# Tuning a minibinder against the protease Prp

The target is the ribosomal processing cysteine protease Prp from Phascolarctobacterium.

Target sequence: MVSVDLFRNRQGMITGYKVSGHAGYSEEGSDIVCSAVSALTQAPLLGLEKHLKLNPSYVVNQEDGIFEVALNSAPTDLTEAILQTMIYGVESIARQCPQYVRIQEHRR

Starting binder: SKERVRRIFSDTFDDVEENGPSDAESKEAMYATLMIILPMVARGAYGLSEEEVEELREEFEARAREQIEEARRREQ

The two are predicted to dock like this:
């Protein structure tokens, strides 16, 4: 199971997210889902950095299978647009493969 | 597998068009991000050929451009 945890502030805007777990436990097809979720959750970092010229922080712990991103500045409509794009993509995968992918939201 | 990738991106584009922001600047950011994601998913995860990736890229790039241009016209 790959989990995508979204962190929102009191205004409901995304301030960060965490990707954890493994779908790539040797079963054919689960490796594909894990790779697709990785692409969907890593590419927004490029959008934030290259398109919006921001400097989000991120942590990669390959040993524990954790990838975490946090905005270092107040979220804007543009950061929300980019991150919501990721959510739409992950939701599409979760609908097709619900046993491998889960999205959860957390208010901070 | 090409059809599965098409469904993922078609669903995502549908969501952006139906539920996403209407302003051109936000659409530009969203579609730019999707065009980064597409080859990573198609080639990197689903192993599609360069020809299959290019077909999908052209299809969704055209769709993105139309939506951005429409939004820009409304803002003039």
């Amino acid at each position: 199971m790959v989990s995508v945890d979204l962190f929102r502030n009191r205004q409901g805007m995304i301030t960060g997210y965490k990707v954890s777990g493994h779908a790539g436990y040797s079963e054919e097809g689960s490796d594909i889902v894990c790779s697709a979720v990785s692409a969907l959750t890593q590419a927004p970092l490029l959008g934030l950095e290259k398109h919006l010229k921001l400097n989000p922080s991120y942590v990669v712990n390959q040993e524990d299978g954790i990838f975490e991103v946090a905005l270092n500045s107040a979220p804007t409509d543009l950061t929300e647009a980019i991150l919501q794009t990721m959510i739409y993509g992950v939701e599409s995968i979760a609908r097709q493969c619900p046993q491998y992918v889960r999205i959860q939201e957390h208010r901070r | 597998s090409k059809e599965r990738v098409r469904r993922i991106f078609s669903d995502t584009f549908d969501d952006v068009e139906e539920n996403g922001p209407s302003d051109a600047e936000s659409k530009e950011a969203m579609y730019a991000t999707l065009m980064i994601i597409l080859p990573m998913v198609a080639r990197g995860a689903y192993g599609l050929s360069e020809e299959e990736v290019e077909e999908l890229r052209e299809e969704f790039e055209a769709r993105a451009r139309e939506q951005i241009e429409e939004a820009r016209r409304r803002e003039q």

However plausible they seem, all structures and binding effects here are computed, not measured.

## Around the target's Leu78 and Tyr88

The binder's Ile8 rests on the target's Ile93, Glu25 on Leu78, and Met30 on Ala81, Thr85 and Tyr88. What happens to binding if we change isoleucine 8 to valine, glutamate 25 to tyrosine and methionine 30 to arginine? Predicted binding gets much weaker, so the starting design remains the current lead. No reliable complex emerges, perhaps because arginine brings charge into a largely nonpolar patch.

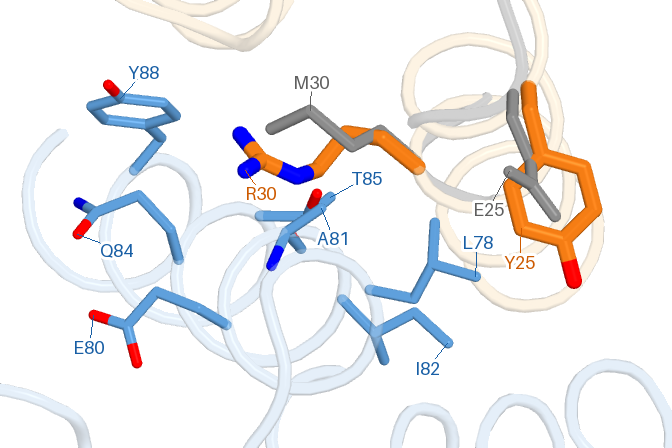
Methionine 30 to arginine and glutamate 25 to tyrosine, overlaid on the earlier pose, with old side chains gray, new ones orange, and target residues, including Leu78 and Tyr88, blue. Here and below, any dashes link polar atoms that lie close in one sampled model; the description keeps to bonds found in a majority of the models.

The binder's Ser26 grazes the target's Asp77, Leu78 and Ala81, Ala29 meets Ile82, and Ala32 brushes His51. Would serine 26 to glutamate, alanine 29 to valine and alanine 32 to arginine help or hurt? They are predicted to help, and this variant becomes the current lead. Glu26 lies against the target's Asp77 despite their like charges, while binder Met30 gains Gln84 and Thr33 gains Thr85. Valine may fill the space beside target Ile82 better, though its effect is not isolated.

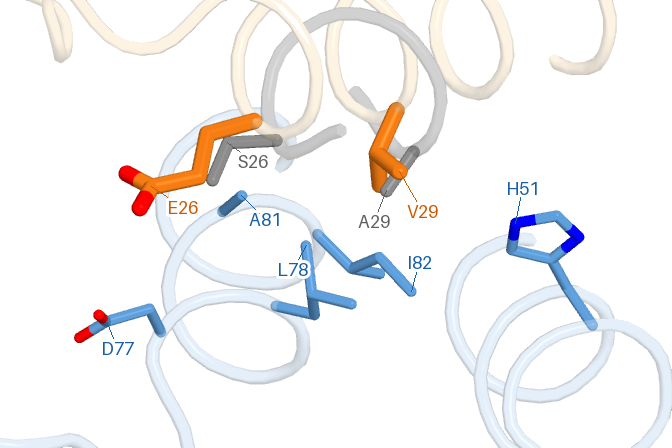
Alanine 29 to valine and serine 26 to glutamate, near target Ile82 and Asp77.

The binder's Val16 leans on the target's Tyr88. Does valine 16 to isoleucine do anything at all? Yes, it strengthens predicted binding and is kept. Binder Asp11 adds packing against target Ser92, although Thr12 leaves Gly89 and Asn19 loses a backbone hydrogen bond to Tyr88. Ile16 still meets that ring, and its extra carbon probably improves the fit.

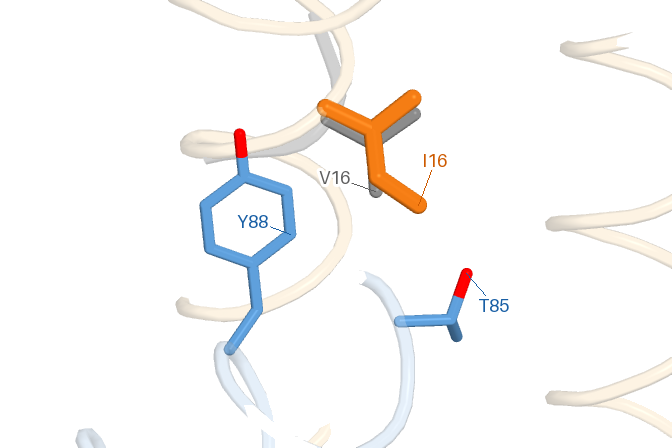
Valine 16 to isoleucine, beside target Thr85 and Tyr88.

Binder Ile16 and, faintly, Asn19 touch target Tyr88, while Glu25 meets Leu78. With isoleucine 16 to leucine, asparagine 19 to tyrosine and glutamate 25 to methionine, would binding get stronger? No, it is expected to weaken sharply. Crowding around Tyr88 is possible, but there is no dependable structure to check.

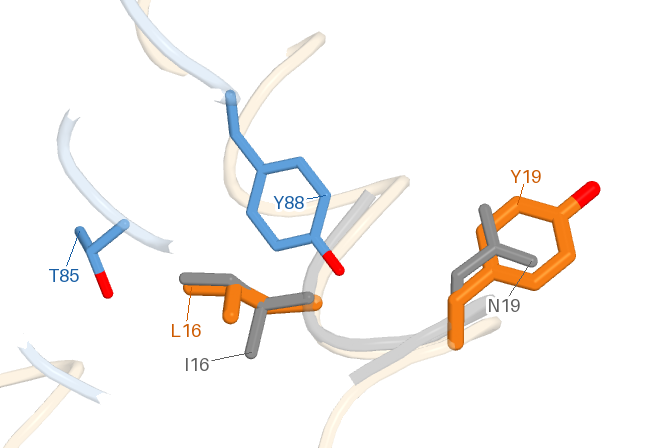
Isoleucine 16 to leucine and asparagine 19 to tyrosine, near target Tyr88.

## The target's Ala43 patch and the charged edges

Binder Asp15 touches target Tyr88 and pairs with Arg95 near Glu91; Glu26 meets Asp77, and Ile37 covers Leu40 and Ala43. What happens with aspartate 15 to alanine, glutamate 26 to lysine and isoleucine 37 to arginine? Modelled binding gets weaker. Lys26 forms a salt bridge with target Asp77, but the Arg95 bridge disappears, and Arg37 lies across target Ala39, Gln42 and Ala43. That mostly nonpolar surface may suit a charge poorly.

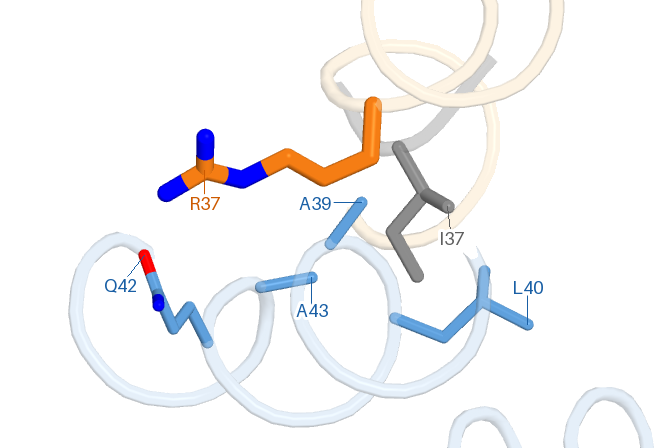
Isoleucine 37 to arginine, among target Ala39, Leu40, Gln42 and Ala43.

Binder Asn19 skims target Tyr88, Leu34 contacts Thr85, and Ile37 sits on Leu40 and Ala43. Would asparagine 19 to glutamate, leucine 34 to alanine and isoleucine 37 to alanine help or hurt? They help in the prediction, and all three join the current lead. The new residues make only faint contact, but binder Val29 gains target Leu78, Thr33 gains Pro44, and Ile36 gains Ala43. Smaller side chains may let the second helix settle closer.

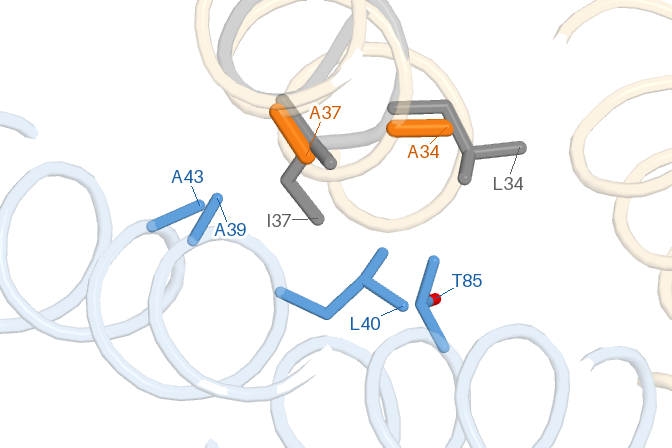
Isoleucine 37 and leucine 34 to alanine, facing target Leu40, Ala43 and Thr85.

Binder Asp15 lies on target Tyr88 near Glu91, Arg32 on His51, and Tyr46 on Ile32. Do aspartate 15 to serine, arginine 32 to serine and tyrosine 46 to phenylalanine do anything? Not really: computed binding is similar, and the current lead stays. The His51 contact goes, while Ser15 and Phe46 keep their packing partners, suggesting that the tyrosine's hydroxyl is dispensable.

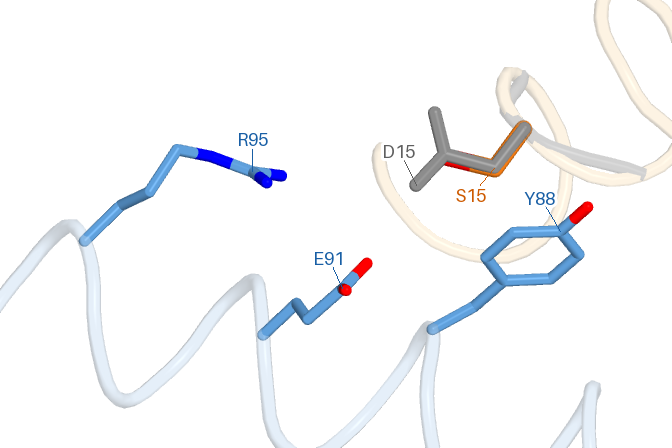
Aspartate 15 to serine, near target Tyr88, Glu91 and Arg95.

Binder Asp15, Glu26 and Tyr46 meet target Tyr88, Asp77 and Ile32, respectively. If the binder carried aspartate 15 to proline, glutamate 26 to aspartate and tyrosine 46 to leucine, would it bind more strongly? No, predicted binding falls steeply. Pro15 and Leu46 keep their packing partners, but Asp26 loses its packing while staying near Asp77's like charge. Proline, lacking a backbone amide hydrogen, may also disrupt the first helix.

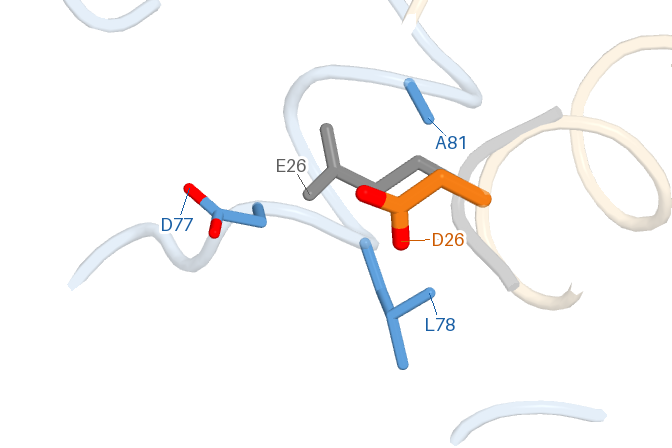
Glutamate 26 to aspartate, beside target Asp77, Leu78 and Ala81.

## The centre, around the target's Thr85

Binder Arg4 has no lasting partner, Asp15 touches target Tyr88, and Met30 spans Ala81, Gln84, Thr85 and Tyr88. What happens with arginine 4 to lysine, aspartate 15 to glutamate and methionine 30 to arginine? Expected binding gets far weaker, with no trustworthy placement. The first two mutations are conservative, so suspicion again falls on burying Arg30.

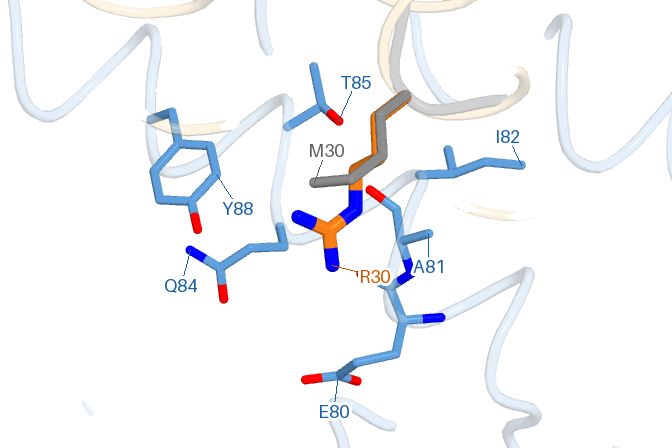
Methionine 30 to arginine, overlaid on the earlier pose near target Ala81, Thr85 and Tyr88.

Binder Thr33 contacts target Pro44 and Thr85, Ala37 grazes Leu40 and Ala43, and Tyr46 meets Ile32. Would threonine 33 to isoleucine, alanine 37 to aspartate and tyrosine 46 to methionine help or hurt? They hurt predicted binding badly. Ile33 trades target Pro44 for Ala81 and Ile82, binder Val29 loses Ile82, and Met46 keeps its partner. Disturbed packing and Asp37's unpaired charge near target Ala43 could both contribute.

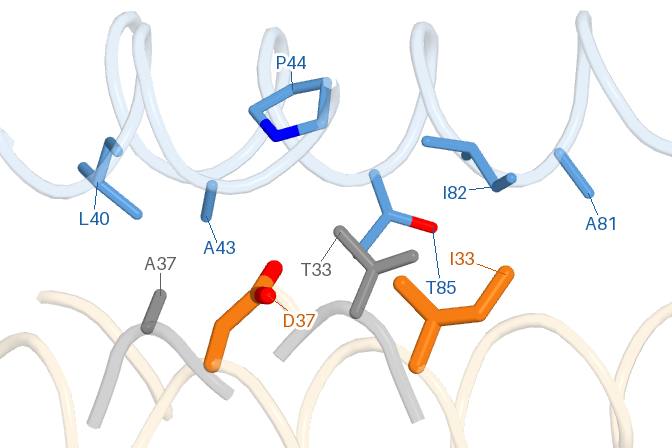
Threonine 33 to isoleucine and alanine 37 to aspartate, near target Ala43, Pro44 and Thr85.

Binder Ile16 rests on target Tyr88, which Glu19 brushes, and Ile36 covers Ala43 and Leu46. Do isoleucine 16 to phenylalanine, glutamate 19 to methionine and isoleucine 36 to methionine change anything? Yes, they greatly weaken modelled binding. Phe16 adds target Thr85 and binder Arg32 hydrogen-bonds to His51, but Met36 loses Ala43 and Thr33 loses Pro44. The isoleucines' shape may matter more than added reach.

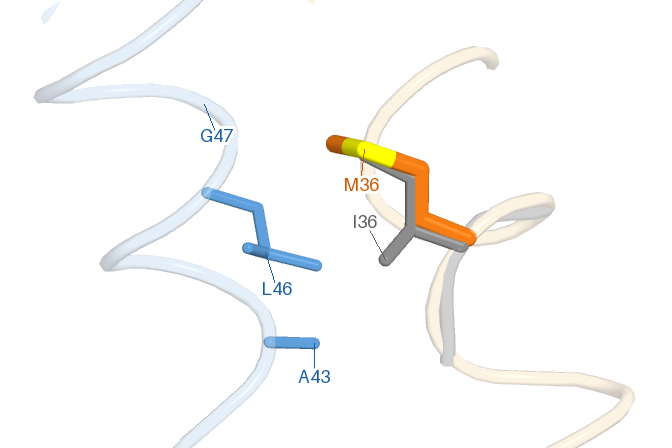
Isoleucine 36 to methionine, beside target Ala43 and Leu46.

Binder Glu26 meets target Asp77, Met30 stretches from Ala81 to Tyr88, and Arg32 touches His51. With glutamate 26 to serine, methionine 30 to alanine and arginine 32 to alanine, would binding get stronger? No, it is predicted to stay about the same, and the current lead holds. Ser26 makes only light contact, Ala30 retains just Ala81, and Ala32 still reaches His51. The contacts do not explain why so much packing is expendable.

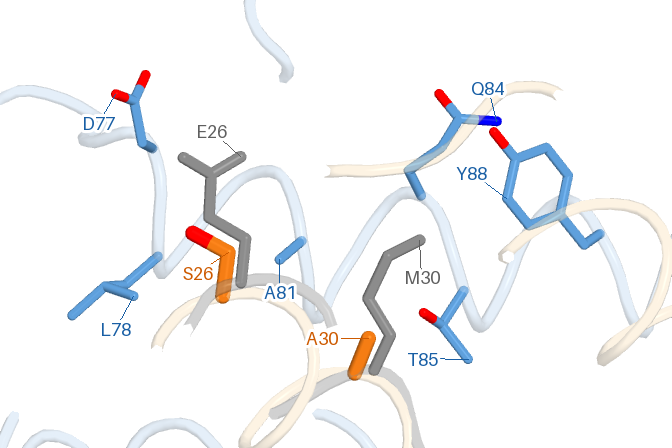
Methionine 30 to alanine and glutamate 26 to serine, near target Asp77, Ala81 and Thr85.

## The binder's second helix and the loop beyond

Binder Ile16 contacts target Tyr88, Val41 meets Leu40, and Ala45 nestles against Ser35 and Ala36. What happens with isoleucine 16 to leucine, valine 41 to leucine and alanine 45 to valine? Computed binding gets much weaker. Each keeps its partners and Leu41 adds target Ala36, but binder Val29, Met30 and Thr33 lose contacts. Extra bulk at one end may tilt the helix away.

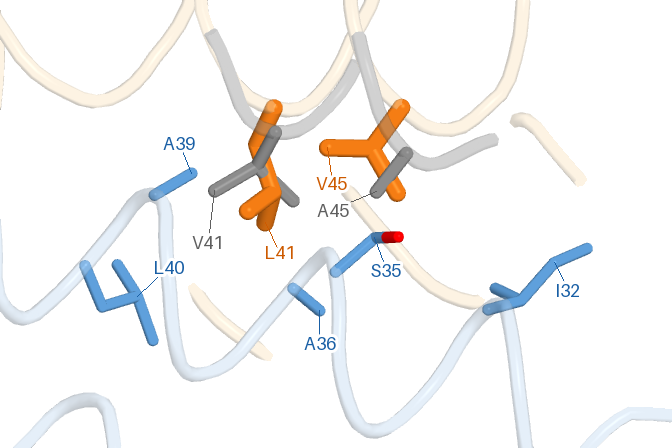
Alanine 45 to valine and valine 41 to leucine, facing target Ser35, Ala36 and Leu40.

Binder Ala34 skims target Thr85, Ile36 sits on Ala43 and Leu46, and Tyr46 on Ile32. Would alanine 34 to proline, isoleucine 36 to valine and tyrosine 46 to valine help or hurt? They are predicted to hurt severely, leaving no convincing complex. A mid-helix proline is a likely cause, though the shorter valines may contribute.

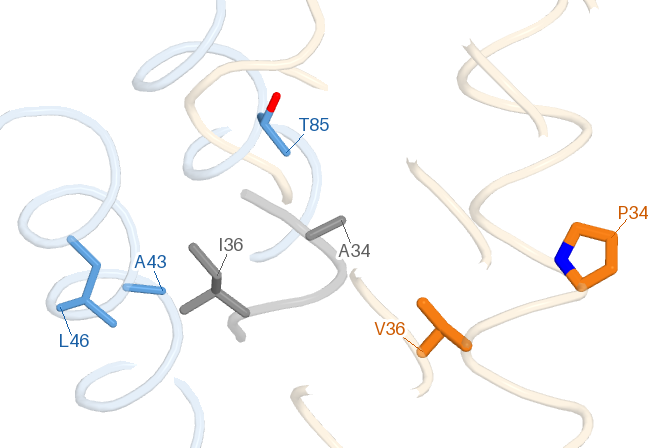
Isoleucine 36 to valine and alanine 34 to proline, overlaid on the earlier pose near target Ala43, Leu46 and Thr85.

Binder Asp15 touches target Tyr88, Met40 covers Ala39 and Ala43, and Ala45 meets Ser35 and Ala36. Do aspartate 15 to glutamine, methionine 40 to tyrosine and alanine 45 to histidine affect binding? Yes, they weaken it greatly in the prediction. Gln15 keeps Tyr88, and His45 trades Ala36 for Ile32 and hydrogen-bonds to Ser35, but Tyr40 only brushes Ala39. Rigid rings probably fit poorly against these small target residues.

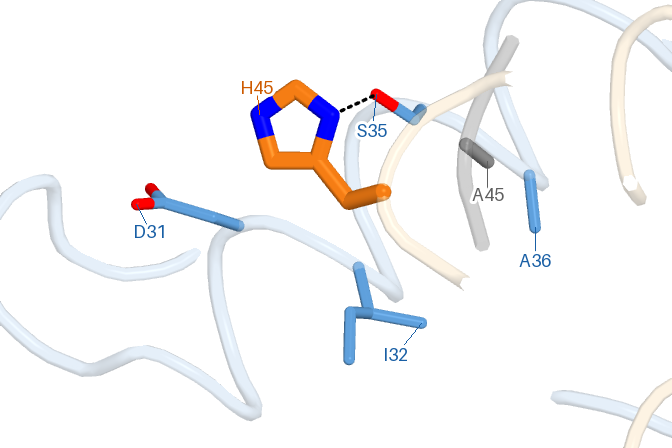
Alanine 45 to histidine, near target Ile32, Ser35 and Ala36.

Binder Glu26 lies against target Asp77, while Met35 and the loop's Ser49 have no consistent partner. With glutamate 26 to leucine, methionine 35 to leucine and serine 49 to proline, would binding get stronger? No, predicted binding is roughly unchanged, so these mutations are not kept. Leu26 contacts target Asp77 and Leu78 without charge repulsion, but binder Glu25 and Val29 lose Leu78 and Thr33 loses Pro44, perhaps cancelling any gain.

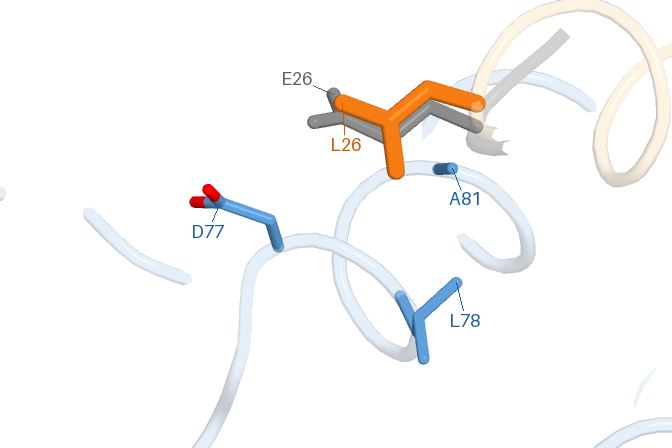
Glutamate 26 to leucine, beside target Asp77, Leu78 and Ala81.

## The whole interface

The best design, predicted to bind far better than the start, carries Ile16, Glu19, Glu26, Val29, Arg32, Ala34 and Ala37.

Final binder: SKERVRRIFSDTFDDIEEEGPSDAEEKEVMYRTAMIALPMVARGAYGLSEEEVEELREEFEARAREQIEEARRREQ

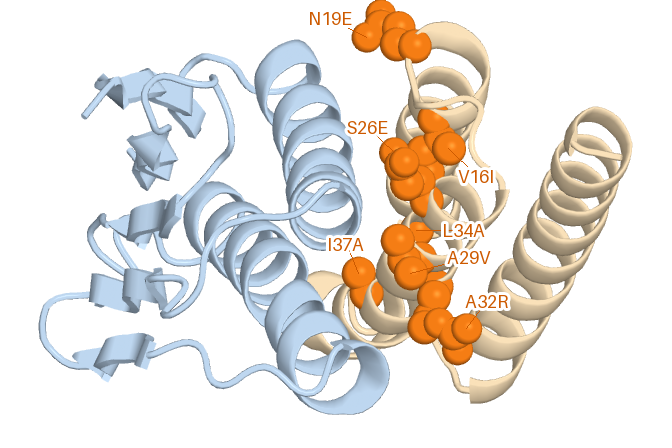
The final complex, with the target pale blue, the binder pale orange and mutated side chains as orange spheres.

The predictions favor two intact helices lying close against a mostly nonpolar surface. The clearest preference, and the only one tested alone, is isoleucine over valine at binder position 16, against target Tyr88. Nearby, binder Asp11 supplies polar contacts to Ser92 and Arg95, though it is never varied.

Along the second helix, the grouped mutations point to medium-sized binder side chains: Val29 on target Leu78 and Ile82, Thr33 on Pro44 and Thr85, Ile36 on Ala43 and Leu46, Met40 on Ala39 and Ala43, and Val41 on Leu40. They also favor alanine at binder positions 34, 37 and 45, and an aromatic ring at 46 against target Ile32. Binder positions 26 and 32 appear more forgiving, and 30 accepts methionine or alanine. The predictions argue against arginine at 30, charge at 37, added bulk at 40, 41 or 45, and proline inside either helix.